# Mutating a minibinder against a hydrogenase maturation protease

The target is a hydrogenase maturation protease from Pseudomonadota.

Target sequence: MLLVIGCGNPARSDDGAGIEVVRRLSQRHPGPESPMKLIDAGTSGMEVMFQVRGAAHTVIVDACSSGGEPGAVYRLPAKEAATPTEHRYGMHGLRWDHALYAGQKMHGENFLDHAEVFLIEAGSLDYGLELGAAAQRGVALVVAEIEKLAALA

Starting binder sequence: MDLKKELENFNLDSEDSEEKLREVLGGNISDEDIKEIKSLLKDFQKKFGEEALKEFLKFMFALAEIYGGKITAKELIQALEEFAEKYKEHN

Every structure and binding effect described here is computed rather than measured.

## Step 1: Asp2→Asn, Lys4→Asp, Lys70→Ser

If these binder mutations are made, binding is predicted to be better. Lys70, in a loop, only grazes target Glu86, whereas Ser70 hydrogen-bonds to the backbone of target His87. A short hydroxyl side chain plausibly suits this close approach between loops. Positions 2 and 4 make no lasting contact, though their contribution cannot be excluded. The variant becomes the parent sequence, on which further mutations are made.

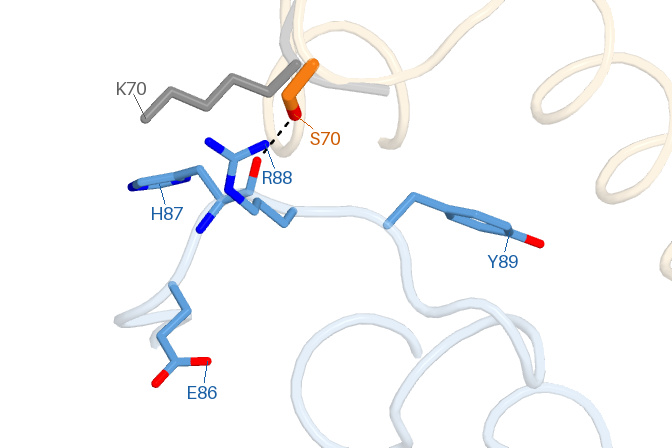
Lys70→Ser beside target Glu86, His87, Arg88 and Tyr89, with the old side chain gray, the new one orange and target residues blue. Throughout, dashed lines are the polar contacts of just the one model drawn; only those that persist from model to model count as bonds in the text.

## Step 2: Glu65→Leu, Glu75→Met

The predicted verdict on this pair is destabilizing for binding. Glu65, in helix 4, hydrogen-bonds to target Tyr101 and forms a salt bridge with target Lys105. Leucine can do neither and simply rests against the lysine. In helix 5, Met75 only brushes target Tyr89, against which Glu75 sits. Either loss could matter, and the parent sequence is kept.

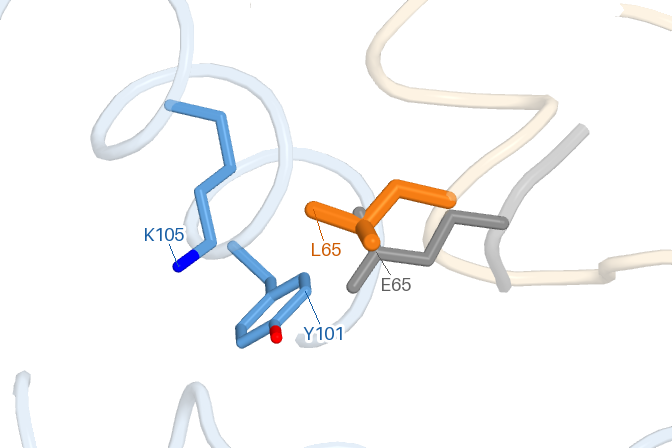
Glu65→Leu with target Tyr101 and Lys105.

## Step 3: Ala62→Lys, Glu82→Asn, His90→Phe

The modelled effect of these mutations is a probable large impairment. The variant cannot be placed reliably on the target, so only the old contacts offer clues. Ala62 fits against target Ala102 and Lys105, where a lysine might bring both crowding and repulsion. Glu82 touches target Met46, and His90 makes a hydrogen bond to target Glu47 that phenylalanine cannot supply. None is carried forward.

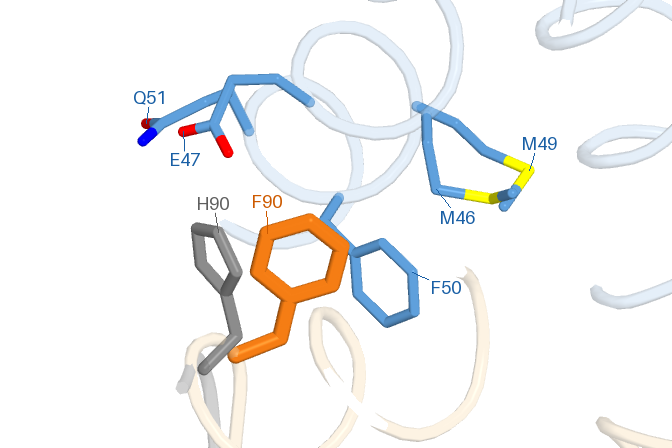
His90→Phe, laid onto the parent's pose, near target Glu47, Phe50 and Gln51.

## Step 4: Lys58→Thr, Ala79→Leu

With these two mutations, binding is expected to be better. Thr58, in helix 4, keeps the lysine's contact with target Met106 and adds target Lys105, while removing a positive charge near that residue. Leu79, in helix 5, offers target Tyr89 more nonpolar surface than alanine does. Binder Ser70 also gains a hydrogen bond to that tyrosine's backbone, although His90 loses its bond to target Glu47. Either mutation may be responsible, and both enter the parent sequence.

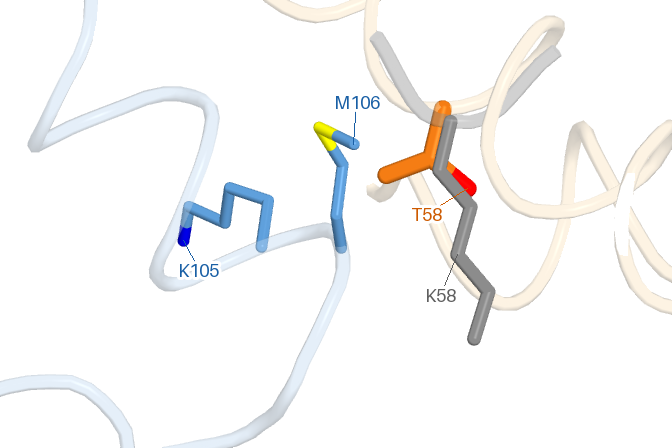
Lys58→Thr with target Lys105 and Met106.

## Step 5: Ala62→Val, Glu65→Asp, Tyr87→Phe

For this variant, the computed verdict is neutral for binding. Val62 reaches beyond target Ala102 to Tyr101 and Lys105, while the shorter Asp65 loses hold of target Tyr101. Phe87 meets target Phe50 as the tyrosine does. The gain and loss may cancel, or both may be small. The parent sequence stands.

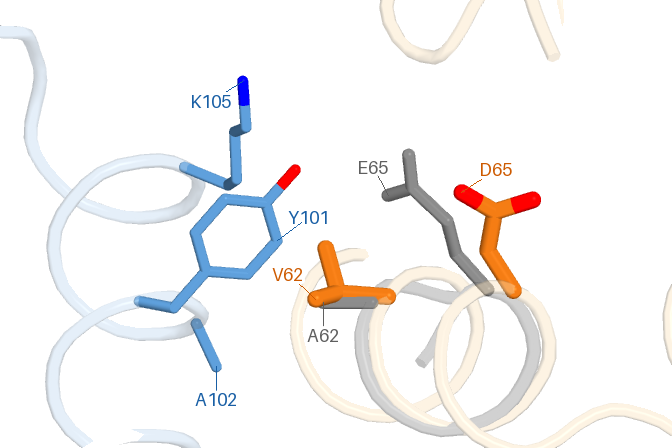
Ala62→Val and Glu65→Asp with target Tyr101, Ala102 and Lys105.

## Step 6: Ser70→Tyr, Leu79→Ala, Phe83→Ala

The prediction for this set is a probable severe impairment, and no dependable bound arrangement emerges. In the parent, Phe83 of helix 5 nestles among target Met46, Met49, Phe50 and Met106, so alanine would presumably leave a hydrophobic cavity. Ala79 also offers less to target Tyr89, and bulky Tyr70 may disturb the serine's site on the target backbone. The causes cannot be separated, and all are discarded.

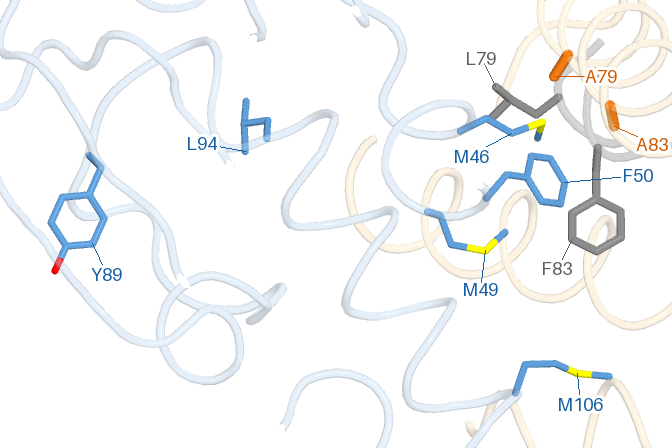
Phe83→Ala and Leu79→Ala among target Met46, Met49, Phe50, Tyr89, Leu94 and Met106.

## Step 7: Glu75→Leu, Lys86→Glu

If both mutations are made, predicted binding is far poorer. Binder Lys86, in helix 5, forms a salt bridge with target Glu47. Glutamate still lies against target Met46 and Phe50 but sets one negative charge beside another, probably turning attraction into repulsion. Leu75 also loses contact with target Tyr89, so the charge reversal may not act alone. The parent sequence is retained.

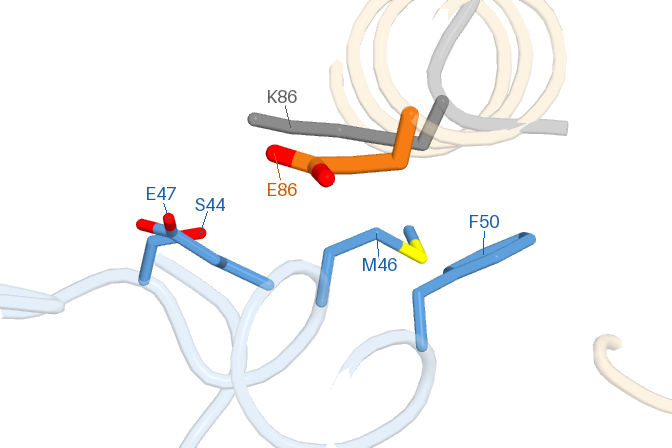
Lys86→Glu with target Ser44, Met46, Glu47 and Phe50.

## Step 8: Leu40→Ile, Glu55→Leu, Leu57→Val

This combination is predicted to be stabilizing for binding. Glu55, in helix 4, pairs with target Arg53 and touches target His107. Leucine gives up the salt bridge but lies against both Met106 and His107 of the target, which suggests that nonpolar contact is worth more here than the charge pair. Positions 40 and 57 have no persistent target contact, but could adjust the binder's own packing. All three join the parent sequence.

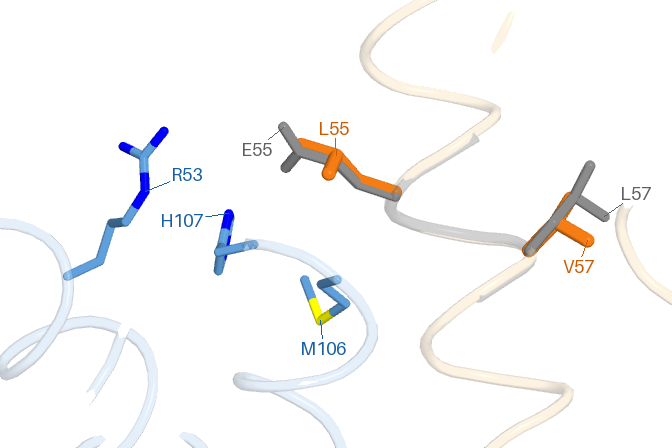
Glu55→Leu and Leu57→Val with target Arg53, Met106 and His107.

## Step 9: Glu51→Pro, Glu75→Asp, Tyr87→Phe

In the model, these mutations are a probable wash. Position 51 of helix 4 engages the target in neither form. Asp75 preserves the contact with target Tyr89, and Phe87 preserves that with target Phe50, so the hydroxyl of binder Tyr87 appears dispensable. The parent sequence is unchanged.

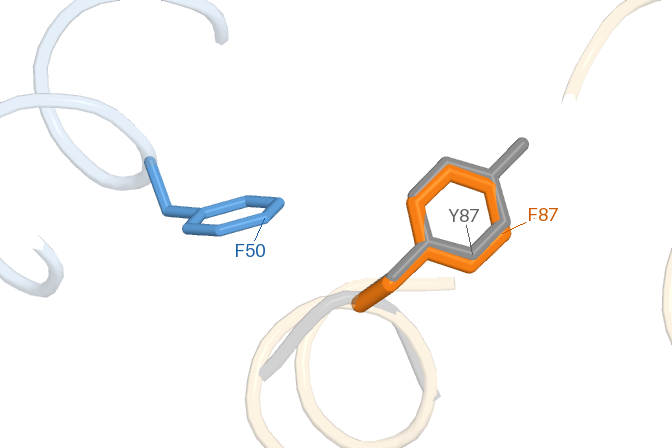
Tyr87→Phe beside target Phe50.

## Step 10: Tyr67→Phe, Glu75→Asn, Leu79→Ile

With these mutations, binding is expected to be poorer. Without its hydroxyl, residue 67 of helix 4 still touches target Leu94 and His98, but loses the hydrogen bond to that histidine and its contacts with target Arg88 and Tyr89. Asn75 and Ile79 also leave target Tyr89, and binder Ile66 and Ser70 lose their hydrogen bonds to the same loop. The mutations seem jointly to loosen the hold on this loop, and none is kept.

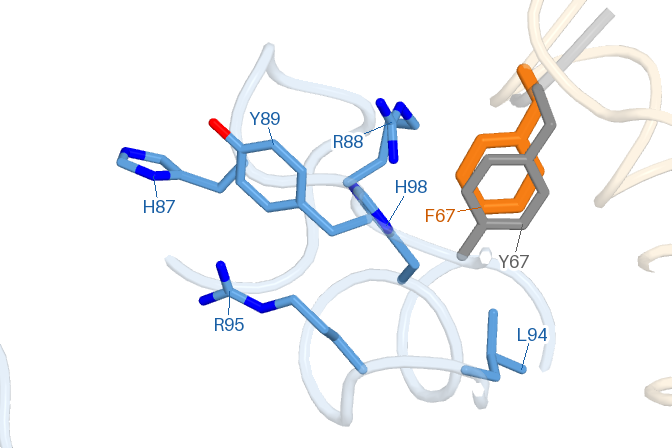
Tyr67→Phe with target Arg88, Tyr89, Leu94 and His98.

## Step 11: Asn11→Asp, Glu51→Pro, Glu75→Asp

The computed verdict on this trio is neutral for binding. Loop position 11 and helical position 51 have no regular target partner before or after. Asp75 again stays against target Tyr89, where asparagine did not, although the accompanying mutations differ. The parent sequence remains as it is.

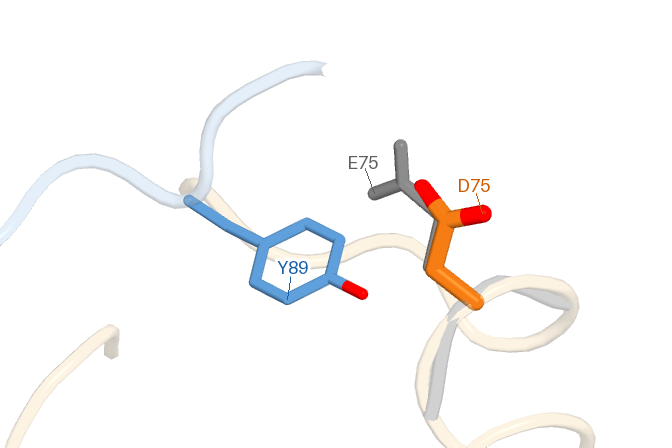
Glu75→Asp beside target Tyr89.

## Step 12: Leu41→Met, Glu75→Asp, Tyr87→Phe

The prediction for these mutations is a probable wash. Neither leucine nor methionine at position 41, in helix 3, holds a target contact. Asp75 and Phe87 keep their respective target partners, Tyr89 and Phe50, as might be expected when acid replaces acid and ring replaces ring. The mutations are not adopted.

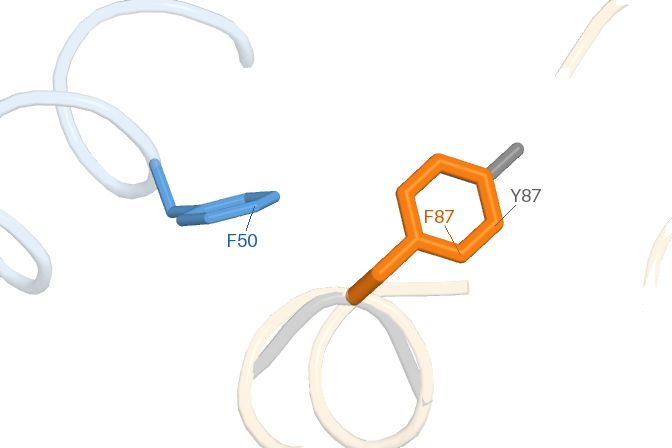
Tyr87→Phe with target Phe50.

## Step 13: Leu55→Met, Thr58→Val, Glu82→Lys

If this set is introduced, modelled binding is poorer. Met55 retains target His107 but loses target Met106, perhaps because it fits less snugly than branched leucine. Val58 keeps the threonine's partners, and Lys82 still touches target Met46 despite its reversed charge. Elsewhere, binder Ile66 loses its backbone hydrogen bond to target His87, and Tyr67 parts from target Arg88. No single cause is isolated, and the parent sequence is kept.

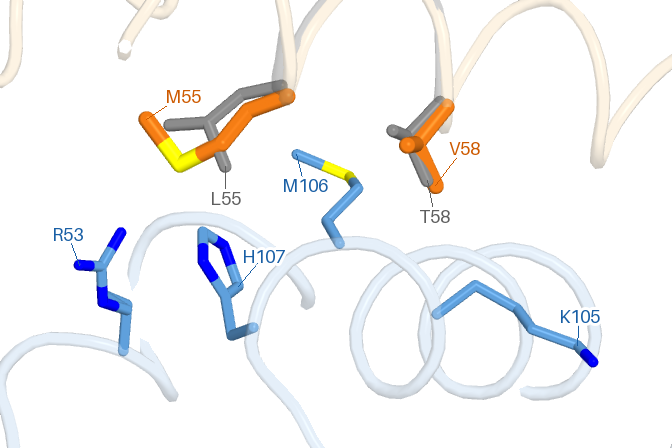
Leu55→Met and Thr58→Val with target Arg53, Lys105, Met106 and His107.

## Step 14: Ile66→Val, Ser70→Asp, Tyr87→Trp

This variant is predicted to be neutral for binding. Val66, branched like isoleucine, keeps the backbone hydrogen bond to target His87 and the contacts with target His98 and Tyr101. Asp70 bonds to the target backbone at Tyr89, though no longer at His87, and Trp87 still meets target Phe50. Enough of the interface apparently survives, but the parent sequence is not replaced.

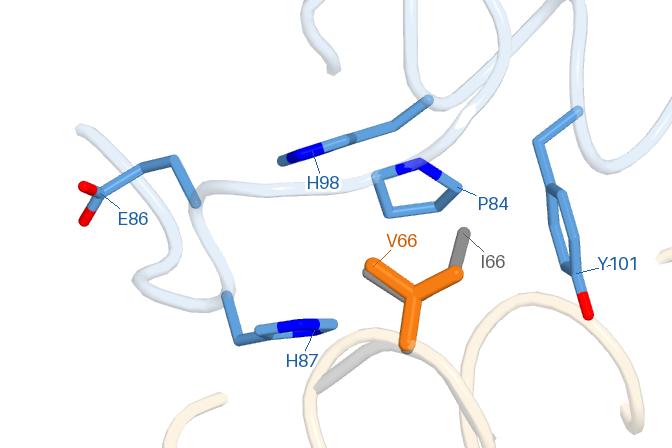
Ile66→Val with target His87, His98 and Tyr101.

## Step 15: Gln45→Arg, Glu75→Asp

The computed effect of this pair is a probable wash. Position 45, in helix 3, forms no stable target contact as glutamine or arginine, and Asp75 remains against target Tyr89. The shorter acid once more appears tolerated without evident benefit, and the parent sequence stands.

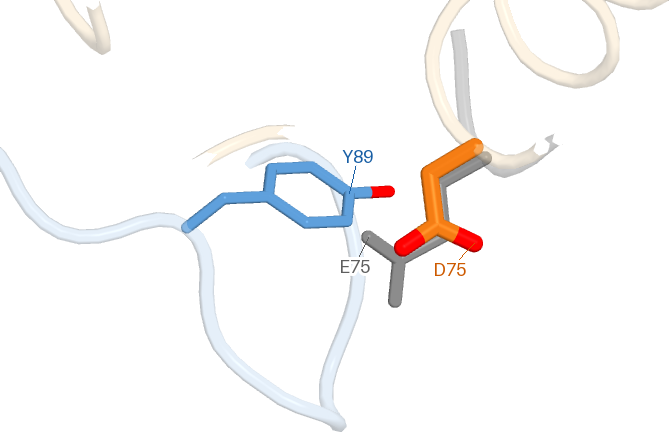
Glu75→Asp with target Tyr89.

## Step 16: Leu55→Ala, Ile66→Met, Phe83→Asn

If these mutations are made, binding is expected to be far poorer, and the model finds no trustworthy placement. Judging from the parent, Ala55 would withdraw surface from target Met106 and His107, and Met66 might fit awkwardly by target His98 and Tyr101. Asn83 would put a polar amide into a hydrophobic cluster. The parallel with step 6 points to Phe83, though neither step isolates it. The variant is discarded.

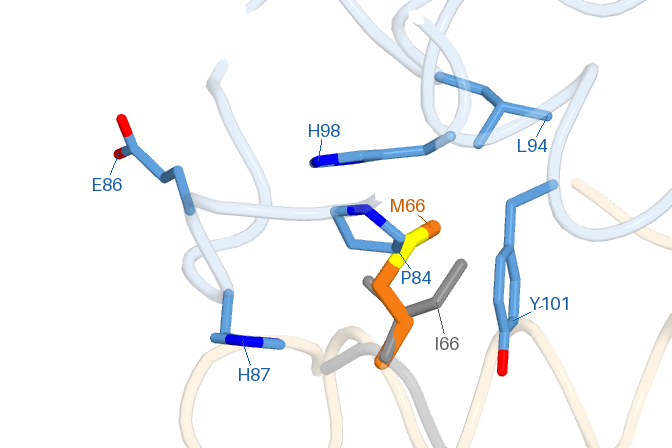
Ile66→Met, laid onto the parent's pose, near target His87, Leu94, His98 and Tyr101.

## Step 17: Ala62→Pro, Leu79→Ile, Lys86→Leu

The predicted verdict on these mutations is strongly destabilizing for binding. Leu86 stays against target Met46 and Phe50 but cannot form the salt bridge with target Glu47. Pro62 adds a contact with target Tyr101, yet proline lacks a backbone amide hydrogen and may distort helix 4. Consistent with this, Leu55 loses target His107 and Glu65 loses its hydrogen bond to target Tyr101. Ile79 still reaches target Tyr89. The parent sequence is retained.

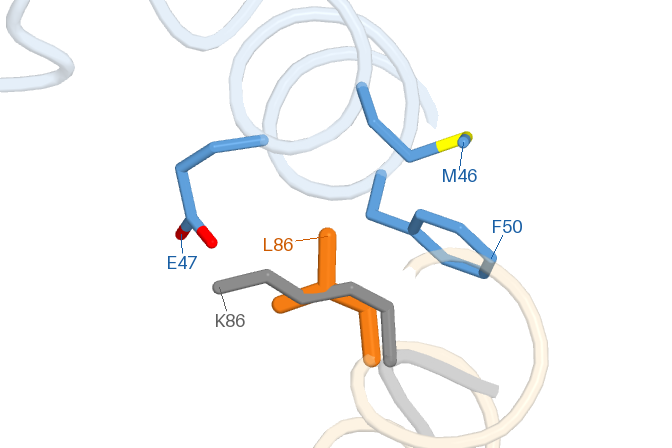
Lys86→Leu with target Met46, Glu47 and Phe50.

## The resulting design

The best design is the parent sequence established in step 8, which is predicted to bind far better than the start. It carries Asp2→Asn, Lys4→Asp, Leu40→Ile, Glu55→Leu, Leu57→Val, Lys58→Thr, Lys70→Ser and Ala79→Leu.

Final binder sequence: MNLDKELENFNLDSEDSEEKLREVLGGNISDEDIKEIKSILKDFQKKFGEEALKLFVTFMFALAEIYGGSITAKELIQLLEEFAEKYKEHN

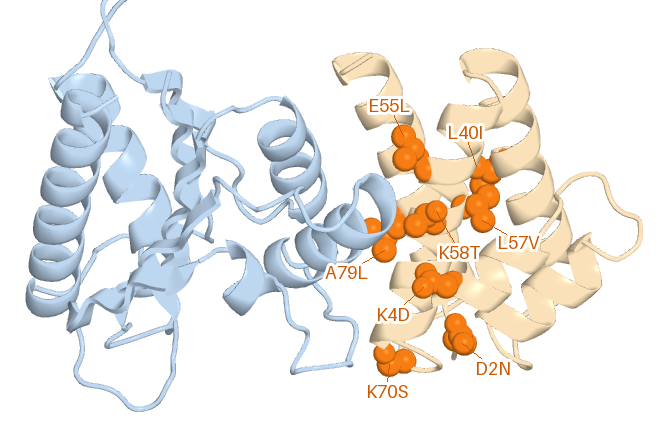
The whole final complex, with the target pale blue, the binder pale orange and side chains that differ from the start as orange spheres.

## What this target wants from a binder

The predictions favor an interface carried by helices 4 and 5 and the loop between them. Large nonpolar side chains cover the target surface around Met46, Met49, Phe50 and Met106. Binder Phe83 and the unmutated Phe59 lie at its center, with Leu55 and Thr58 alongside. Position 87 accepts tyrosine, phenylalanine or tryptophan, position 62 alanine or valine, and position 66 isoleucine or valine.

Along the target loop from His87 to Tyr89, the favored binder residues are Tyr67, a small hydrogen-bonding residue at 70, an acid at 75 and leucine at 79. Opposite target Glu47, the predictions favor a positive charge at binder position 86.

The choices to avoid, each inferred from mutations made in combination, are a small or polar residue at 83, an acidic or uncharged one at 86, lysine or proline at 62, and substitutions that release the target's Tyr89 loop.